Researcher: What is the starting design, and how does it sit?

The target, an Enterocloster core-binding (CB) domain-containing protein: MIKEFVNYISSKEASDDTIKDYQLALNKIESDCNQDLNNISQDTLKEYIHRMKSAGLTLTTVKHRFYILLAYYKWAVASKYIDVNPVEGIMSEVDKWYAMA

The starting nanobody, numbered sequentially along its chain: DVQLVESGGGLVQPGGSLRLSCAASGRTRGLYAMGWFRQAPGKEREFVVAIPVLFDDFDAVSLEGRFTISRDNAKNTVYLQINSLRPEDTAVYYCASLRRFGDLFDWREEDIDYWGQGTLVTVSS

Here is the predicted structure of the unmutated complex.
Amino acid sequence: MIKEFVNYISSKEASDDTIKDYQLALNKIESDCNQDLNNISQDTLKEYIHRMKSAGLTLTTVKHRFYILLAYYKWAVASKYIDVNPVEGIMSEVDKWYAMA
Amino acid sequence: DVQLVESGGGLVQPGGSLRLSCAASGRTRGLYAMGWFRQAPGKEREFVVAIPVLFDDFDAVSLEGRFTISRDNAKNTVYLQINSLRPEDTAVYYCASLRRFGDLFDWREEDIDYWGQGTLVTVSS
């Protein structure tokens, strides 16, 4: 579904840099979690915050990745590819989960 | 080719609230994000908050504490709600926007494509 999402943001006239960076980030997250984005659970995403902190990523970088995920999942729900947004309920708590890592 | 016009600044008392507006006009299609900077007297201009405007589904973002950014897509307008105002919030608040992908949490002045002229917020003691 990443390709379909990239087509969506291209239709909104996103810059080439925006398209490239979203595609790279979404592919990276899928690789890091070893799961298709549409199958990733909320618990996996909470654990991913810990892994990113352990790898030296700043809170700002982690929040940025979660905003990319939020944009993808909002689109995926609106497009009926998935029923539930797994970032829902943890987006407002990313700072908390990062601090606890 | 994009004009940003802020409004809503003024004099407020400590503990009060204020809502700033920024209306975008011109070639606004393809804008990635809009956001706010502020500059207190004698200080460097600092990033406050940003929201993606490229996507349809981002209507409000509360990053932490007293600041909430939201948008009205129909009007190409973003809002900054500032609650529990403190004297140290006294500053000129600038609307900013960019077309290219950027970090939504740590904007640098050199990366911004468009600036508003600013609106003054004064928090009296």

Modeller: All structures and outcomes here are computed, not measured. In CDR1, R29 pairs with target E13, and Y32 lies against target Y22. CDR2 sets F55 and F58 against largely hydrophobic helix surfaces, while CDR3 puts F101, L104 and F105 around target H64 and Y67.

Researcher: What does R29L+G30P do in CDR1? R29 has that salt bridge and hydrogen-bonds to the backbone of target S11; G30 grazes target K12 and E13.

Modeller: It scores far below the start and has no reliable pose. Leucine cannot make arginine's polar bonds, and proline restricts the loop; either could matter.

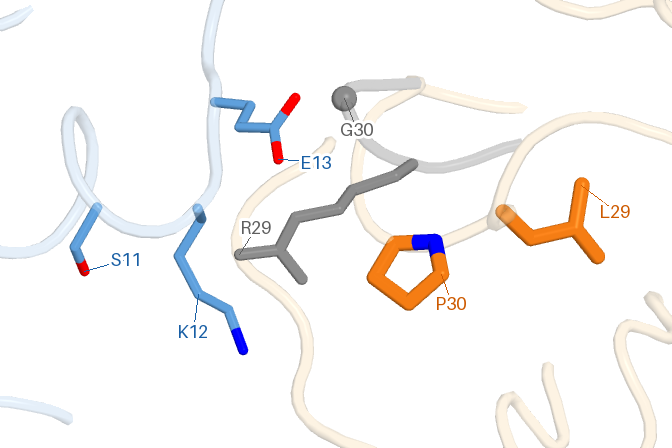
R29L+G30P is overlaid on the earlier pose near target S11, K12 and E13, with old side chains gray, new ones orange and target residues blue. These views use one predicted model apiece and draw its polar contacts as dashes; the discussion ignores those that don't recur across predictions.

Researcher: And G30Y+G102Q? G30 skims target K12 and E13, and G102 in CDR3 skims target H64.

Modeller: This underperforms badly in silico, and its placement is uncertain. Replacing glycines may change the loops' shapes, though the contacts offer no explanation.

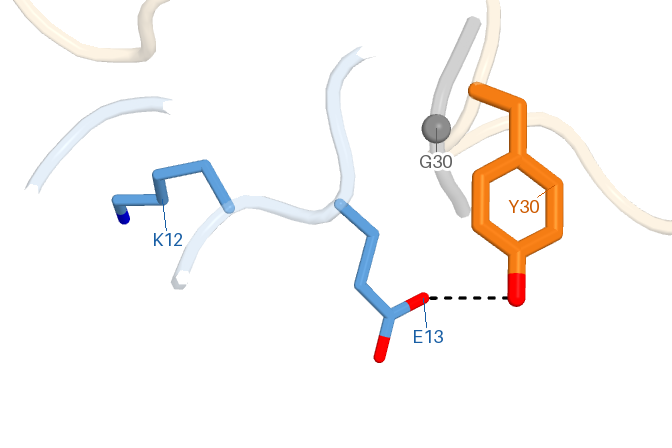
G30Y is shown beside target K12 and E13.

Researcher: Consider D56W+F58Y+F101M. D56 pairs with target K12, F58 rests on target Y67, L70, A71 and K74, and F101 lies among target T18, D21, Y22, H64 and I68.

Modeller: A much weaker binder is expected, with no dependable pose. The step removes a salt bridge and alters two packing residues, so the blame cannot be divided.

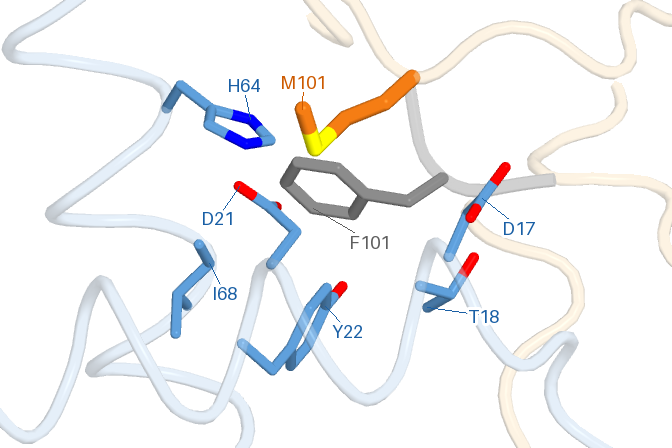
F101M appears with target D17, T18, D21, Y22, H64 and I68.

Researcher: What about F58M+R99S? F58 covers that patch around target A71, while R99 in CDR3 brushes target S15 and T18.

Modeller: It scores about level with the start, which remains the best design so far. M58 reaches the same residues, suggesting that a flexible hydrophobic chain can replace the ring. S99 only brushes target T18, and binder F101 trades target T18 and D21 for Y67.

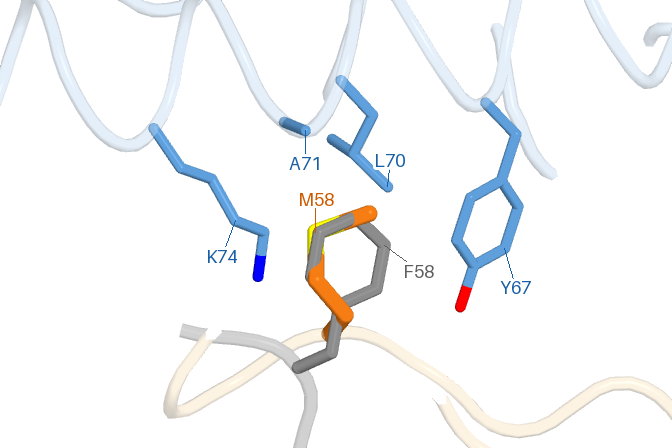
F58M is drawn against target Y67, L70, A71 and K74.

Researcher: How does G30S+Y32K+D56E fare? G30 is peripheral, Y32 packs against target T18 and Y22 and hydrogen-bonds to the latter, and D56 pairs with target K12.

Modeller: It falls far below the start in score, without a settled pose. Glutamate preserves the charge, so losing tyrosine's ring and hydroxyl is a plausible cause, though untested alone.

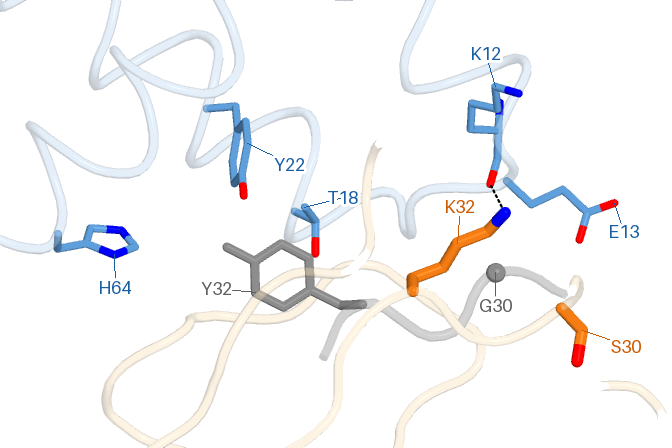
Y32K and G30S are shown with target K12, E13, T18, Y22 and H64.

Researcher: Take Y32N+F105H. Y32 meets target T18 and Y22, and F105 lies against target K63, H64 and Y67.

Modeller: The variant heavily underperforms in silico and cannot be placed reliably. Both replacements are smaller and more polar, which probably costs packing.

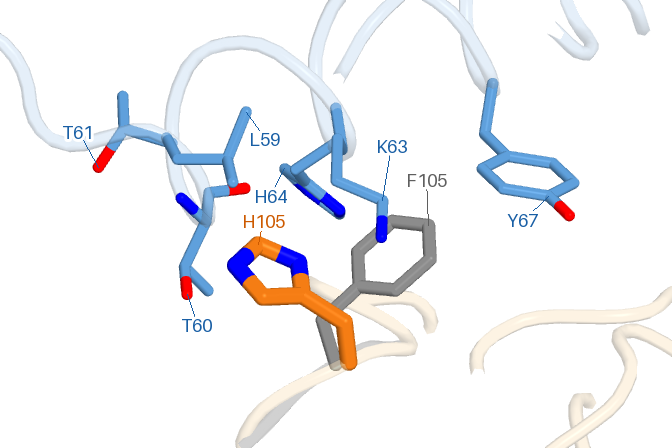
F105H is overlaid on the earlier pose near target L59, T60, T61, K63, H64 and Y67.

Researcher: What of G30N+F58R+L104M? G30 has little contact, F58 covers the target's A71 patch, and L104 in CDR3 leans on target Y67.

Modeller: It is expected to be a far weaker binder, and its pose is unresolved. Arginine would bring positive charge to a hydrophobic patch beside target K74, though the other swaps may contribute.

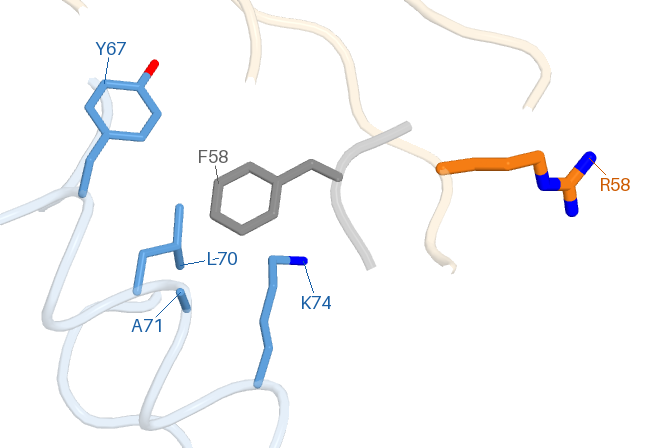
F58R is overlaid on the earlier pose beside target Y67, L70, A71 and K74.

Researcher: And D56E+R99P+F101W? D56 pairs with target K12, R99 skims target S15 and T18, and F101 packs near target Y22 while its backbone hydrogen-bonds to target T18.

Modeller: This scores well below the start, with no trustworthy placement. Proline could distort CDR3, or tryptophan could crowd the site.

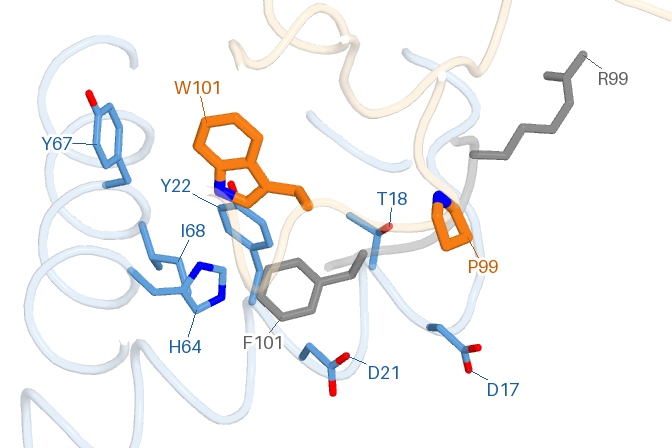
F101W and R99P are overlaid on the earlier pose with target D17, T18, D21, Y22, H64, Y67 and I68.

Researcher: F58I+F105L replaces two rings that touch target Y67. What happens?

Modeller: It underperforms sharply in silico, leaving the pose in doubt. Both sites stay hydrophobic, so size or shape probably matters at one or both.

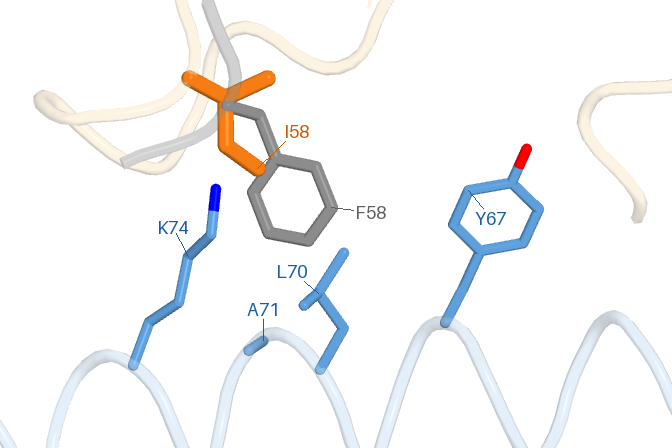
F58I appears against target Y67, L70, A71 and K74.

Researcher: And F58L+F105L, at those same Y67-facing positions?

Modeller: Again, a much weaker binder is expected, and no clear pose emerges. Since position 58 tolerates methionine, suspicion falls on the shared F105L, although branched chains at 58 may also fit poorly.

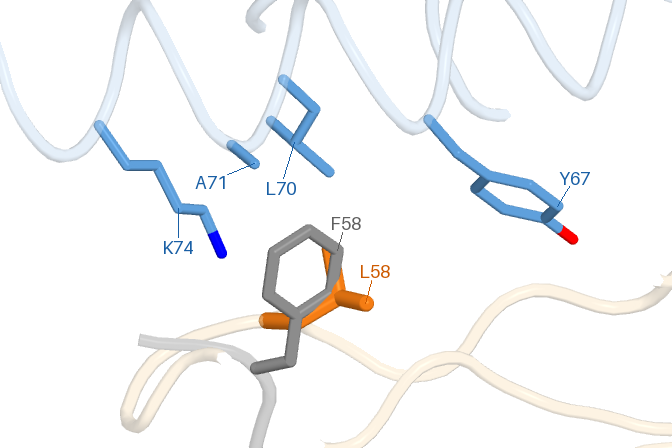
F58L is shown beside target Y67, L70, A71 and K74.

Researcher: How about R29Y+L54F? R29 bonds to target S11 and E13, and L54 in CDR2 touches target K12 and A14.

Modeller: Its score lands far below the start's, and its position is uncertain. The lost salt bridge or the extra bulk at 54 could be responsible.

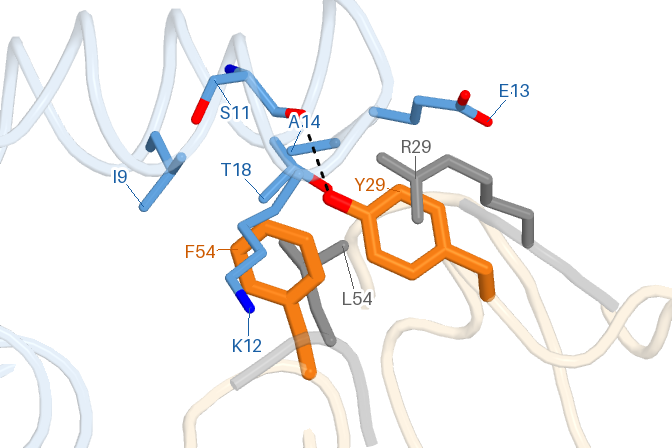
L54F and R29Y are drawn with target I9, S11, K12, E13, A14 and T18.

Researcher: What does G30A+D56S+F105D do? G30 grazes target K12 and E13, D56 pairs with K12, and F105 covers target K63, H64 and Y67.

Modeller: It greatly underperforms the start in silico, with no credible pose. Aspartate might pair with target K63, but probably cannot replace the ring's packing. A salt bridge is also removed.

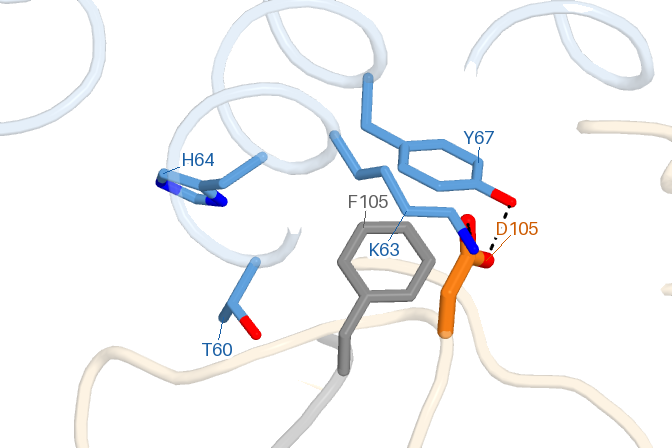
F105D appears with target T60, K63, H64 and Y67.

Researcher: Consider P52A+G102R+D103N. P52 in CDR2 has no consistent contact, G102 brushes target H64, and D103 brushes target T60 and H64.

Modeller: This scores far above the start and becomes the best design so far. A52 packs against target Y67 and hydrogen-bonds to it through its own backbone. N103 hydrogen-bonds to the backbone of target T60 and rests on H64, while R102 still only grazes H64. Binder E64 gains a salt bridge with target K63, and L54 reaches target I9, though R29 nears the like-charged target K12. Removing proline frees a backbone NH, and asparagine adds a donor that aspartate lacks. Both plausibly help, but neither is isolated.

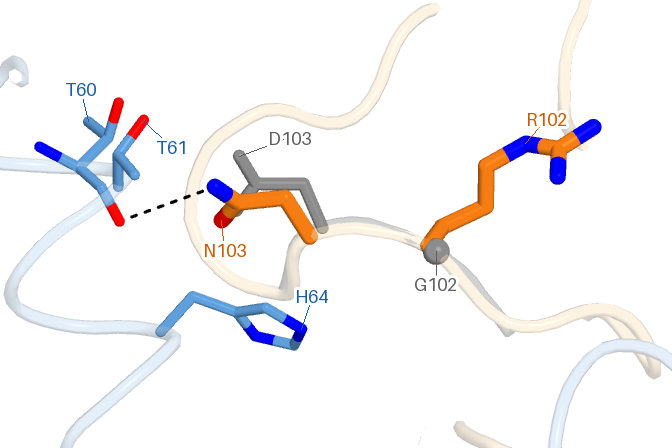
D103N and G102R are shown with target T60, T61 and H64.

Researcher: From that design, what about R102L+F105S? R102 skims target H64, and F105 now spans target T60, K63, H64 and Y67.

Modeller: It is expected to bind much more weakly than the best design so far, and lacks a firm pose. Serine likely leaves that surface uncovered, though losing arginine may also count.

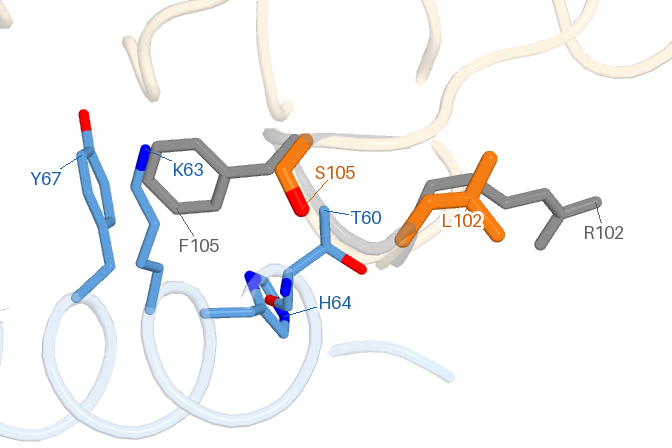
F105S and R102L are overlaid on the earlier pose near target T60, K63, H64 and Y67.

Researcher: And L54E+F101R? L54 touches target I9, K12 and A14, while F101 sits among target T18, D21, Y22, H64 and I68.

Modeller: It outperforms the best design so far by a wide margin in silico, and both swaps carry forward. The pose shifts. E54 packs against target A14 and T18 and hydrogen-bonds to T18 and to both the side chain and backbone of S15. R101 lies along target D17 and D21, forming a salt bridge with D21. Binder D59 gains a backbone hydrogen bond to target K74, while R29 loses its bond to target S11. This stretch of target offers hydroxyls and acids, which plausibly suit these charged residues better than the hydrophobic ones tried earlier. The swaps share the credit.

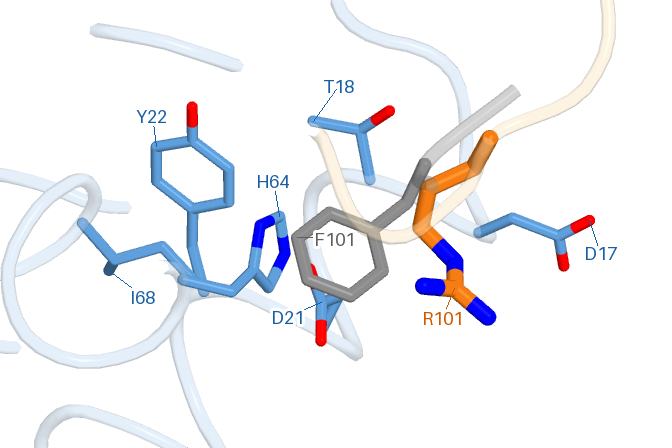
F101R is drawn with target D17, T18, D21, Y22, H64 and I68.

Researcher: What does F55V+F58V+N103H do from there? F55 covers target I9, K12, A14 and Y22, F58 now has no lasting contact, and N103 bonds to target T60 and touches H64.

Modeller: It scores far below the best design so far. V55 keeps only target Y22, V58 touches target A71, and H103 keeps H64 but loses T60. Binder D59 also loses its bond to target K74. Reduced packing and lost hydrogen bonds probably both contribute.

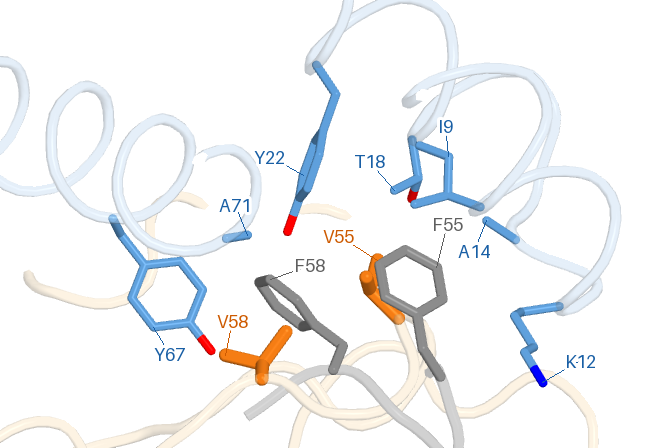
F55V and F58V appear with target I9, K12, A14, T18, Y22, Y67 and A71.

Researcher: Which design comes out best overall?

Modeller: The one carrying P52A+L54E+F101R+G102R+D103N, which scores far above the start and has a confidently predicted interface.

Its sequence: DVQLVESGGGLVQPGGSLRLSCAASGRTRGLYAMGWFRQAPGKEREFVVAIAVEFDDFDAVSLEGRFTISRDNAKNTVYLQINSLRPEDTAVYYCASLRRRRNLFDWREEDIDYWGQGTLVTVSS

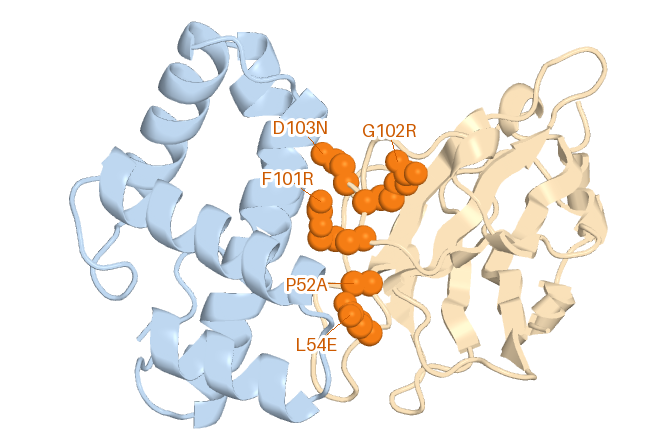
The whole final complex shows the target in pale blue, the binder in pale orange and the changed side chains as orange spheres.

Researcher: What does this target want from a binder?

Modeller: The predictions favor aromatic packing combined with matched polar partners. F55 covers target I9 and Y22, while L104 and F105 cover target H64 and Y67. An acid at 54 meets target S15 and T18, and arginines at 29 and 101 meet target E13 and D21. Alanine at 52 offers its backbone to target Y67, and asparagine at 103 bonds to target T60.

They disfavor shrinking F55 or F105, or replacing R29, G30 or Y32. Those swaps always come with others, so these cautions remain inferences.